Reading a nanobody interface on a bacterial carrier domain

The target is a carrier domain-containing protein from a Myxococcales bacterium, and the sequence used may be a single domain of it. The binder is a nanobody of 121 residues. All structures and outcomes here are model predictions, so experiments could show different effects on binding.

Target sequence: MNELDKVALEALAARVAREPSALVPEQRLEEDLRLGSKGLFLLALEVGDALGRVMTFDALATIRTVGDFMALVRSAPTDDEAFQGEPVPSLVPSFVAASSG

Starting nanobody sequence: QVQLQESGGGLVQAGGSLRLSCTYSGQVSSILIVGWFRQAPGKERETVATIYMKKGKAQYADAVKGRFTISRDNAKDTVYLEMNSLKPEDTAVYYCASITRAGDNDIEMNWGQGTQVTVSS

Structure prediction before any mutation:
Amino acid sequence: MNELDKVALEALAARVAREPSALVPEQRLEEDLRLGSKGLFLLALEVGDALGRVMTFDALATIRTVGDFMALVRSAPTDDEAFQGEPVPSLVPSFVAASSG
Amino acid sequence: QVQLQESGGGLVQAGGSLRLSCTYSGQVSSILIVGWFRQAPGKERETVATIYMKKGKAQYADAVKGRFTISRDNAKDTVYLEMNSLKPEDTAVYYCASITRAGDNDIEMNWGQGTQVTVSS
């Protein structure tokens, strides 16, 4: 397991209160691990900070499983790549816009 | 809870410049992202620019890239939007908003009251 996978899996495991070895790719983040979209957003920020990578809101909206999250982390651009003229994705996902504090 | 207050809106001629300020208070350490959003009459609210507060990295909508700059001053608990080369289509109410941590797996969005920017041709 490479360094990206290790960082992402350990962060996810900690957030859902499981051992990393107990997580398998097929597990549903919300239904099986009780990690909804808001928690996933926080996880993505934490992992992105640790790895120097950016996970967009549009990409996060498409993932459902542990495996999906791991694949997103592997494909996420680095901070430098993300800010070098790329179009800005939507930064207000529907789940955040519906939040009323 | 985070409170936000915009200022700096007004009337400016096309090609002109304006700087908006957003002062935030309350649970400031919970702020993850601060952004500027705008809504023109008859249109839906749209993202203008955001800044990830931990790293200071900014992202911009295509329509404003190269003309607007978002920045922060942590000593003053303030985020700015420098608007240059203004066009009539930039006319809108501009809102400052924050995405804040509200719990271990929860976030909330807080909005300012808005400030009017009007760009005359």
């Amino acid at each position: 397991m490479n360094e990206l996978d290790k960082v992402a899996l350990e962060a996810l495991a900690a957030r859902v209160a499981r051992e990393p070895s107990a997580l398998v790719p097929e597990q549903r983040l919300e239904e099986d691990l009780r990690l909804g979209s808001k928690g996933l957003f926080l996880l993505a920020l934490e992992v992105g900070d640790a790895l120097g990578r950016v996970m967009t809101f549009d990409a996060l909206a498409t993932i459902r499983t542990v495996g999906d999250f791991m694949a997103l982390v592997r494909s996420a651009p680095t901070d430098d790549e993300a800010f070098q003229g790329e179009p800005v994705p939507s930064l207000v996902p529907s789940f955040v816009a519906a939040s009323s504090g | 809870q985070v409170q936000l207050q915009e200022s700096g809106g007004g009337l400016v001629q096309a090609g002109g410049s304006l700087r908006l300020s957003c002062t935030y208070s309350g649970q400031v350490s919970s702020i993850l992202i601060v952004g500027w959003f705008r809504q023109a009459p008859g249109k839906e609210r749209e993202t203008v620019a955001t800044i990830y507060m931990k790293k200071g990295k900014a992202q911009y909508a295509d329509a404003v890239k190269g003309r607007f700059t978002i920045s922060r001053d942590n000593a003053k608990d303030t985020v700015y939007l420098e608007m240059n080369s203004l066009k009539p289509e930039d006319t809108a109410v501009y809102y400052c908003a924050s995405i804040t941590r509200a719990g271990d797996n929860d976030i909330e969005m807080n909005w300012g009251q808005g400030t009017q920017v009007t760009v005359s041709s």

Residues are numbered sequentially along each chain, not by an antibody scheme. The target's site has a hydrophobic helical face formed by Phe41, Leu42, Leu45 and Phe57, and a greasy loop including Leu91, Val92, Phe95 and Val96. Its charged residues are the basic Arg15 and Lys38 and the acidic Asp49 and Asp79.

At the start, the nanobody's CDR1 loop rests on the helical face, CDR2 faces the acidic residues, and CDR3 reaches from the basic residues to the greasy loop. Each trial makes substitutions in the baseline, meaning the best design so far, and is compared with it.

Trial 1. What happens when the binder's lysine 55 is changed to arginine and isoleucine 107 to valine?

Result: The predicted effect is positive, and this design becomes the baseline. Arg55 keeps the lysine's salt bridges to target Asp49 and Asp79 and adds a hydrogen bond to the target's Arg53 backbone. The smaller Val107 still sits against target Lys38, Phe41 and Leu42, but draws away from Phe95 and Val96. Arginine's broad charged group may suit the acidic patch, though neither substitution is tested alone.

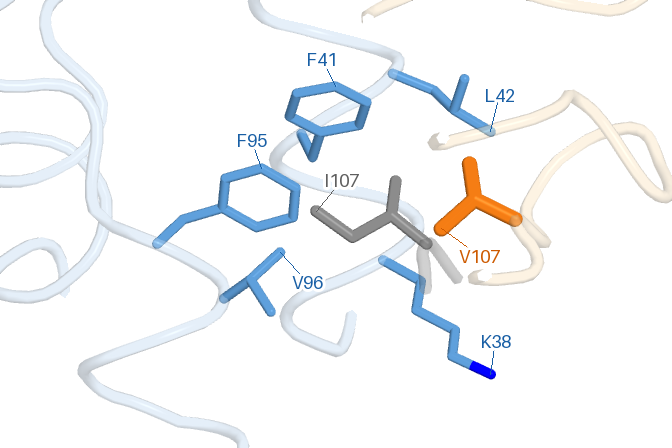
Isoleucine 107 to valine near target Lys38, Phe41, Leu42, Phe95 and Val96, with the old side chain gray, the new one orange and target residues blue. Only one of the repeated predictions is pictured each time, with dashes for its possible hydrogen bonds; the text follows the consensus of the predictions, so the two can differ.

Trial 2. How does the binder fare with aspartate 104 changed to histidine and aspartate 106 to lysine?

Result: It is predicted to bind far worse. His104 adds contact with target Arg15, but Lys106 gives up the salt bridge to target Lys38, and the binder's Val107 loses its backbone hydrogen bond to that residue. Removing negative charge and adding positive charge beside a basic patch is a likely cause.

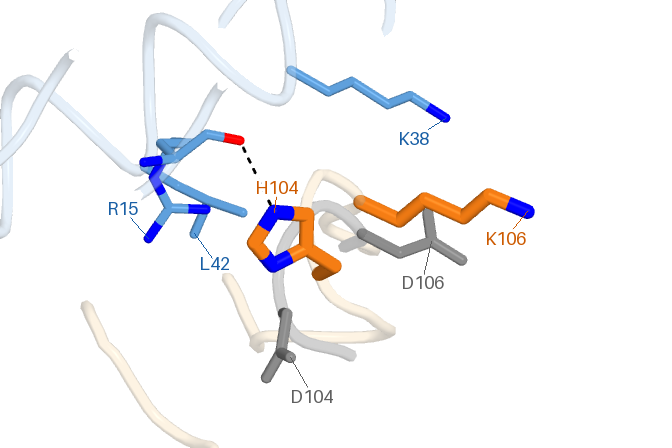
Aspartate 104 to histidine and aspartate 106 to lysine, with target Arg15, Lys38 and Leu42.

Trial 3. What follows from changing the binder's leucine 32 to asparagine and asparagine 105 to alanine?

Result: The predicted effect is strongly negative. No reliable binding arrangement emerges, so new contacts cannot be read. In the baseline, Leu32 lies against target Leu45, while Asn105 hydrogen-bonds to target Arg15 and touches Gly39. A polar residue on the greasy face and the missing amide could both contribute.

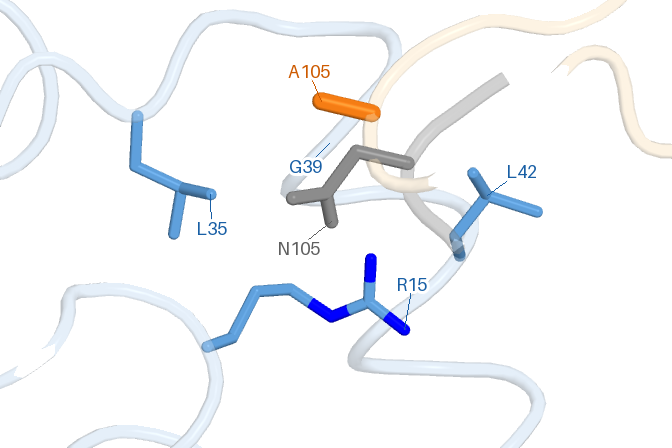
Asparagine 105 to alanine, with target Arg15, Leu35, Gly39 and Leu42.

Trial 4. What if the binder's isoleucine 99 goes to tryptophan and asparagine 105 to alanine?

Result: The design is predicted to bind worse. Trp99 keeps target Val96 but trades Phe41 for Val92, and Ala105 cannot hydrogen-bond to target Arg15, only grazing it. The complex still forms with Ala105, which suggests that losing Leu32 matters in the collapse of trial 3.

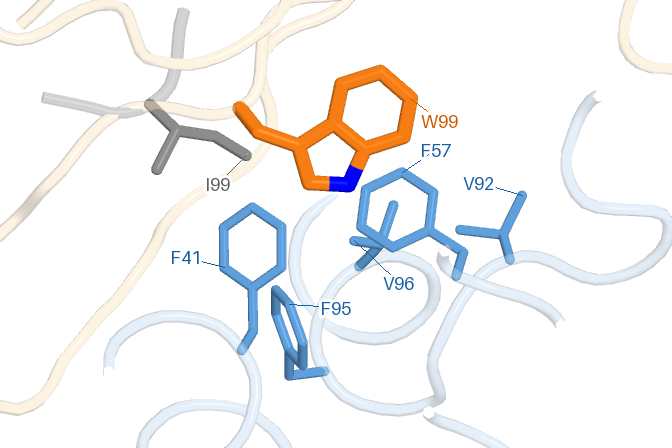
Isoleucine 99 to tryptophan among target Phe41, Phe57, Val92, Phe95 and Val96.

Trial 5. What is the effect of lysine 57 to tyrosine and glycine 103 to leucine in the binder?

Result: Predicted binding is essentially unchanged, and the baseline stays. Tyr57 keeps target Phe83 and exchanges Asp79 for Val54. Gly103 only brushes target Leu42, and Leu103 finds no lasting partner. The binder's backbone hydrogen bonds to target Arg15 and Lys38 disappear, so gains and losses may cancel.

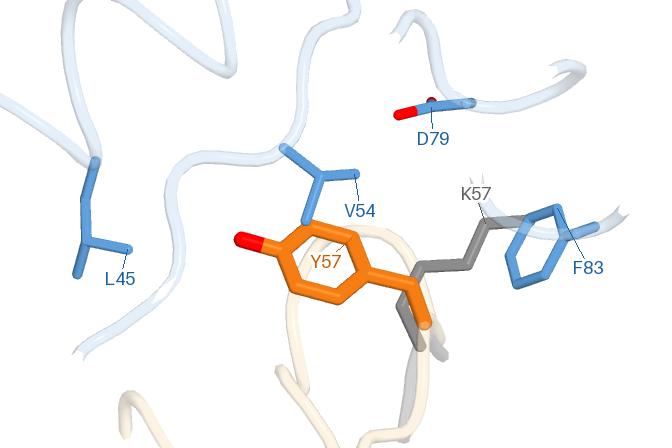
Lysine 57 to tyrosine, with target Leu45, Val54, Asp79 and Phe83.

Trial 6. How does the binder respond to tyrosine 52 to phenylalanine together with asparagine 105 to phenylalanine?

Result: The predicted effect is negative. Phe52 stays on target Leu45 and reaches Val54, but lacks the hydroxyl that bonds to Asp49. Phe105 leans on target Arg15 without the asparagine's hydrogen bond or its contact with Gly39. Nonpolar rings seem poor replacements for these polar links.

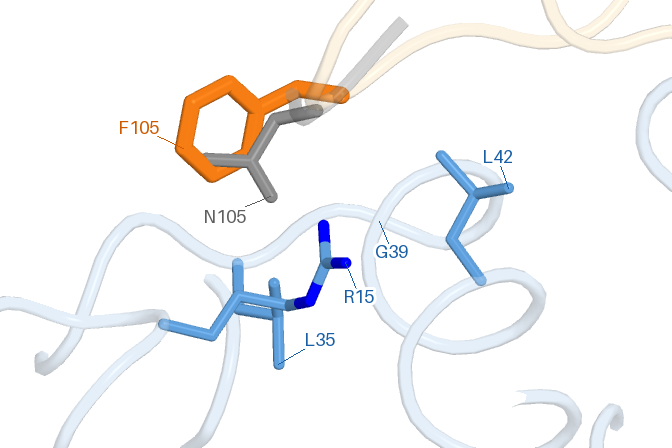
Asparagine 105 to phenylalanine, with target Arg15, Leu35, Gly39 and Leu42.

Trial 7. What comes of changing the binder's isoleucine 99 to leucine and aspartate 104 to asparagine?

Result: Worse binding is predicted. Leu99 retains target Phe41 and Val96 and adds Pro93, while Asn104 preserves the backbone hydrogen bond to target Arg15. The binder's Ile33 slips off target Phe57. The contacts explain little here, though losing a negative charge near Arg15 may count.

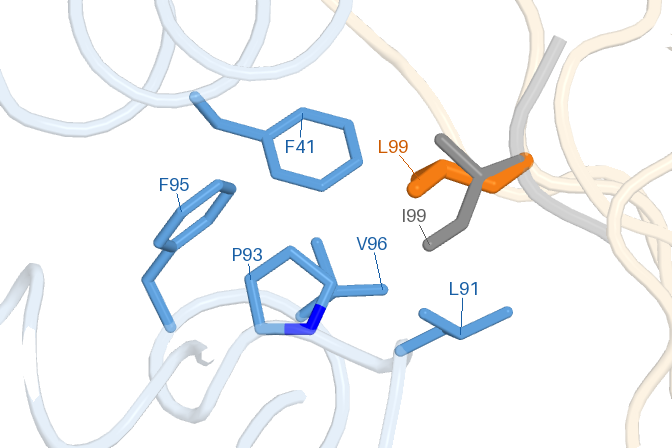
Isoleucine 99 to leucine among target Phe41, Leu91, Pro93, Phe95 and Val96.

Trial 8. What happens with the binder's isoleucine 33 changed to tyrosine and lysine 57 to arginine?

Result: This design is predicted to bind better and becomes the baseline, carrying Arg55 and Val107 with it. Tyr33 covers target Leu45 as well as the isoleucine's partners, Phe41 and Phe57. Arg57 keeps target Phe83, adds Val54 and turns a simple contact with Asp79 into a salt bridge.

Nearby, the binder's Leu32 gains target Phe41, and its Thr47 and Thr50 engage target Leu91, the latter through a hydrogen bond to the backbone. The binder's Gln59 leaves that leucine, and Arg55 loses its bond to target Arg53. Fuller hydrophobic coverage and better charge pairing plausibly share the credit.

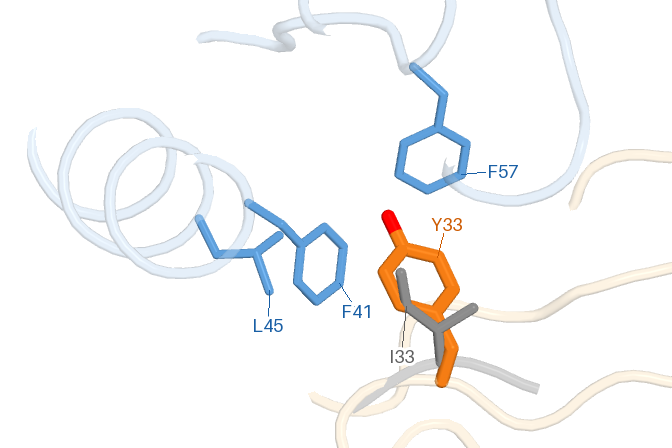
Isoleucine 33 to tyrosine, with target Phe41, Leu45 and Phe57.

Trial 9. How does the binder do with tyrosine 33 to isoleucine and arginine 55 to threonine?

Result: The predicted effect is negative. Ile33 falls short of target Leu45, and the short, neutral Thr55 loses the salt bridges to target Asp49 and Asp79 with nothing steady in their place. The binder's Thr50 also lets go of target Leu91. Both packing and charge pairing appear to suffer.

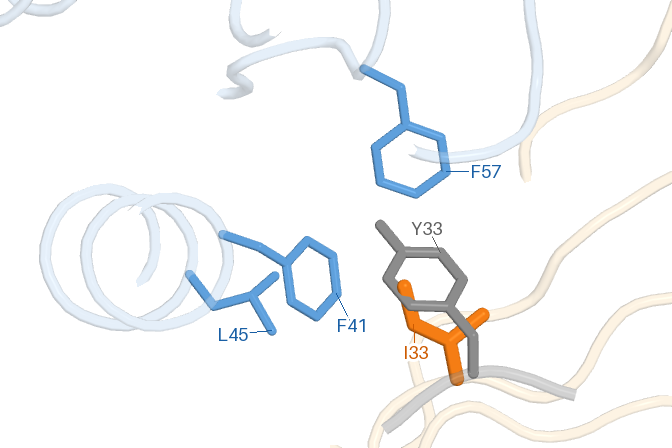
Tyrosine 33 to isoleucine, with target Phe41, Leu45 and Phe57.

Trial 10. What if the binder's tyrosine 33 is changed to asparagine and threonine 50 to aspartate?

Result: The binder is predicted to bind worse. The small, polar Asn33 merely skims target Phe41, Leu45 and Phe57, which the ring covered. Asp50 abandons target Leu91 and its backbone hydrogen bond for Phe57. A charge against that aromatic surface is probably a poor match.

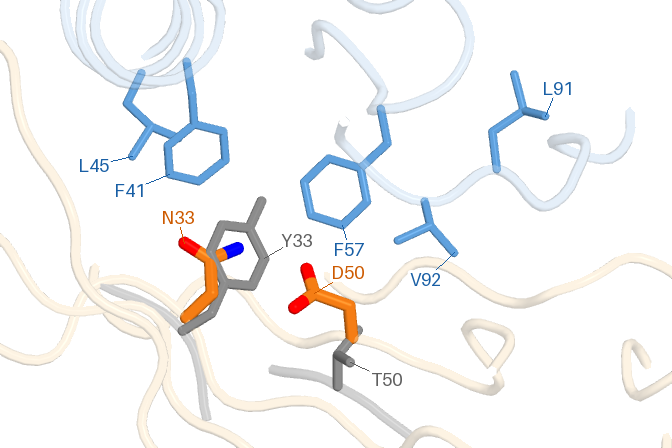
Tyrosine 33 to asparagine and threonine 50 to aspartate, with target Phe41, Leu45, Phe57, Leu91 and Val92.

Trial 11. What do leucine 32 to valine and arginine 57 to proline do to the binder?

Result: Their predicted effect is negative. Val32 keeps the leucine's partners, target Phe41 and Leu45. Pro57 retains target Val54 but loses Phe83 and the Asp79 salt bridge. The whole binder shifts, perhaps because proline also constrains the CDR2 backbone.

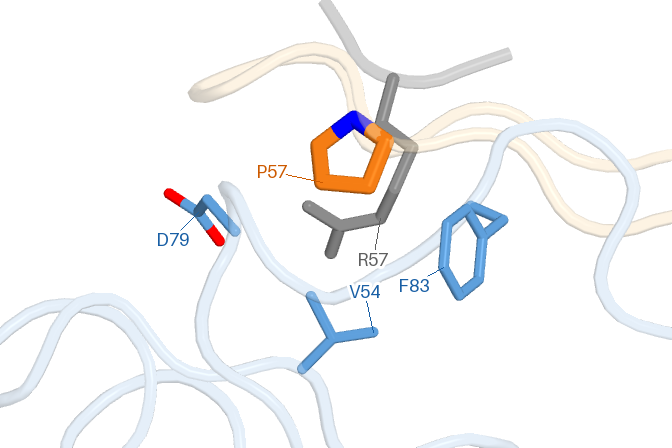
Arginine 57 to proline, with target Val54, Asp79 and Phe83.

Trial 12. What follows when the binder has tyrosine 33 changed to phenylalanine and asparagine 105 to phenylalanine?

Result: The prediction is for worse binding. Phe33 touches the same target residues as the tyrosine, although the binder's Leu32 leaves target Phe41. Phe105 again loses the hydrogen bond to target Arg15 and the contact with Gly39. The echo of trial 6 points toward position 105, without clearing Phe33.

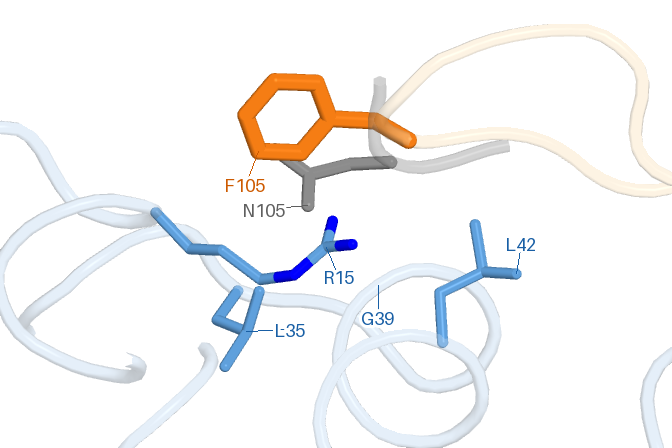
Asparagine 105 to phenylalanine beside target Arg15, Leu35, Gly39 and Leu42.

Trial 13. What is the effect of leucine 32 to glycine and glycine 103 to alanine in the binder?

Result: Far worse binding is predicted, with no dependable placement on the target. Glycine removes the side chain that rests on target Phe41 and Leu45, whereas Gly103 has only a glancing contact with target Leu42 to lose. Since position 103 accepts leucine in trial 5, position 32 is the likelier cause.

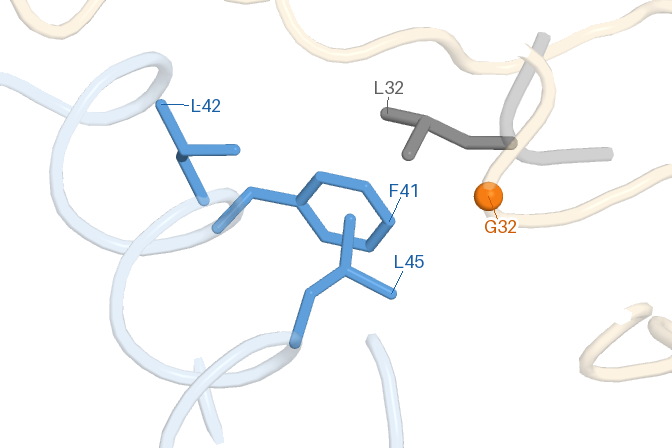
Leucine 32 to glycine, with target Phe41, Leu42 and Leu45.

Trial 14. How does the binder fare with tyrosine 33 to isoleucine and valine 107 to isoleucine?

Result: The predicted effect of restoring these starting residues is negative. Ile33 keeps target Phe41 but loses Leu45 and Phe57. Ile107 adds target Val96 to the valine's partners, which by now include Phe95, yet loses the backbone hydrogen bond to Lys38. The larger residue at 107 does not appear to make up for the missing ring.

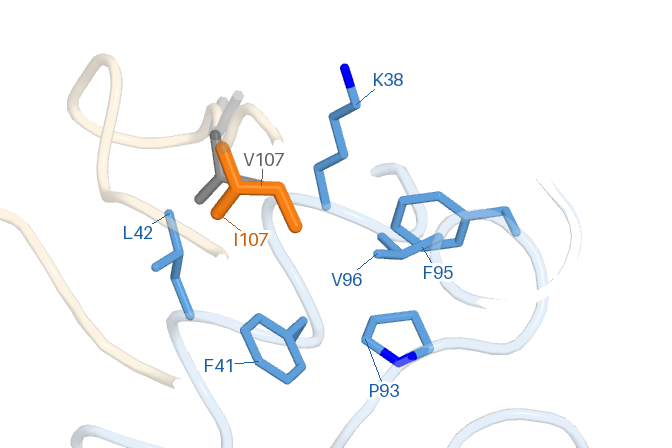
Valine 107 to isoleucine among target Lys38, Phe41, Leu42, Pro93, Phe95 and Val96.

Trial 15. What comes of arginine 57 to lysine and aspartate 106 to phenylalanine in the binder?

Result: The design is predicted to bind much worse. Lys57 touches target Asp79 and Phe83, but without the salt bridge or the Val54 contact. Phe106 forfeits the salt bridge to target Lys38, and the binder's Val107 loses its backbone bond there too. Earlier baselines carry Lys57, so losing Asp106 is the stronger suspect.

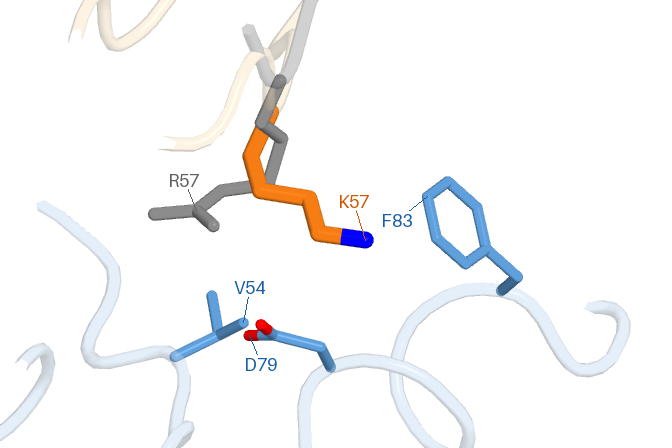
Arginine 57 to lysine, with target Val54, Asp79 and Phe83.

Trial 16. What happens when the binder's arginine 55 goes to asparagine and valine 107 to isoleucine?

Result: The effect is predicted to be negative. Asn55 hardly reaches target Asp79 and cannot form the salt bridges to it and Asp49. Ile107 reproduces the valine's contacts, while the binder's Thr47 and Thr50 leave target Leu91. As in trial 9, the missing positive charge is a reasonable explanation.

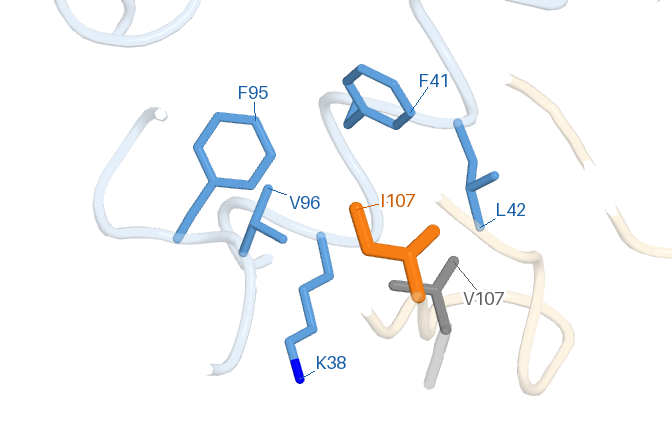
Valine 107 to isoleucine, with target Lys38, Phe41, Leu42, Phe95 and Val96.

Trial 17. How does the binder respond to glycine 103 to serine and aspartate 106 to serine?

Result: The predicted effect is sharply negative. Ser103 makes no lasting contact, and Ser106 only brushes target Leu42 instead of pairing with Lys38. The binder moves and loses its hold on target Leu91. Lysine, phenylalanine and serine at 106 all accompany large losses, implicating the missing acid.

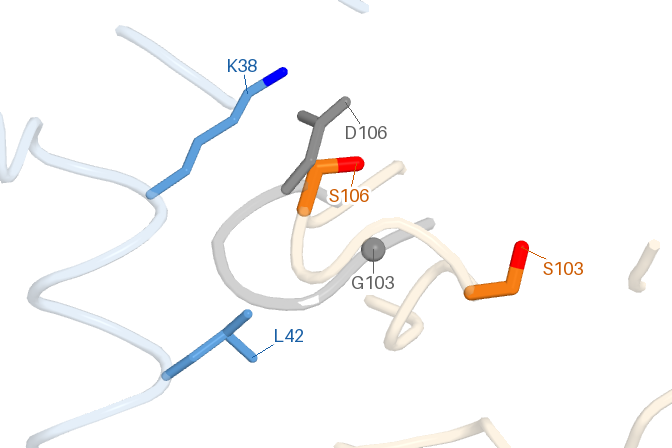
Aspartate 106 to serine and glycine 103 to serine, with target Lys38 and Leu42.

The best design overall comes from trial 8, with isoleucine 33 to tyrosine, lysine 55 to arginine, lysine 57 to arginine and isoleucine 107 to valine. It is predicted to bind far better than the start, with moderate confidence in the modelled interface.

Final nanobody sequence: QVQLQESGGGLVQAGGSLRLSCTYSGQVSSILYVGWFRQAPGKERETVATIYMKRGRAQYADAVKGRFTISRDNAKDTVYLEMNSLKPEDTAVYYCASITRAGDNDVEMNWGQGTQVTVSS

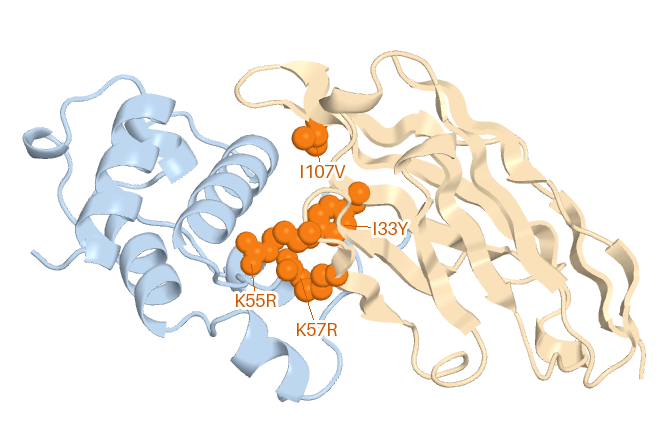
The whole final complex, with the target pale blue, the binder pale orange and side chains that differ from the start as orange spheres.

Because the substitutions come in pairs, preferences at single positions are inferences. Over target Phe41, Leu45 and Phe57, the predictions favor a binder with hydrophobic Leu32 and aromatic Tyr33, with its Ile99 and Val107 joining that face to the greasy loop and its Thr50 bonding to the target's Leu91 backbone. Opposite target Asp49 and Asp79, they favor long positive side chains, the binder's Arg55 and Arg57, alongside its Lys54 and the hydroxyl of Tyr52. At the basic patch, they favor the binder's Asp106 for target Lys38 and its Asn105 for target Arg15.

Above all, the predictions argue against removing the acid at binder position 106 or the hydrophobic side chain at 32. They also disfavor smaller residues at 33, short neutral ones at 55, proline at 57, aspartate at 50 and nonpolar replacements at 105.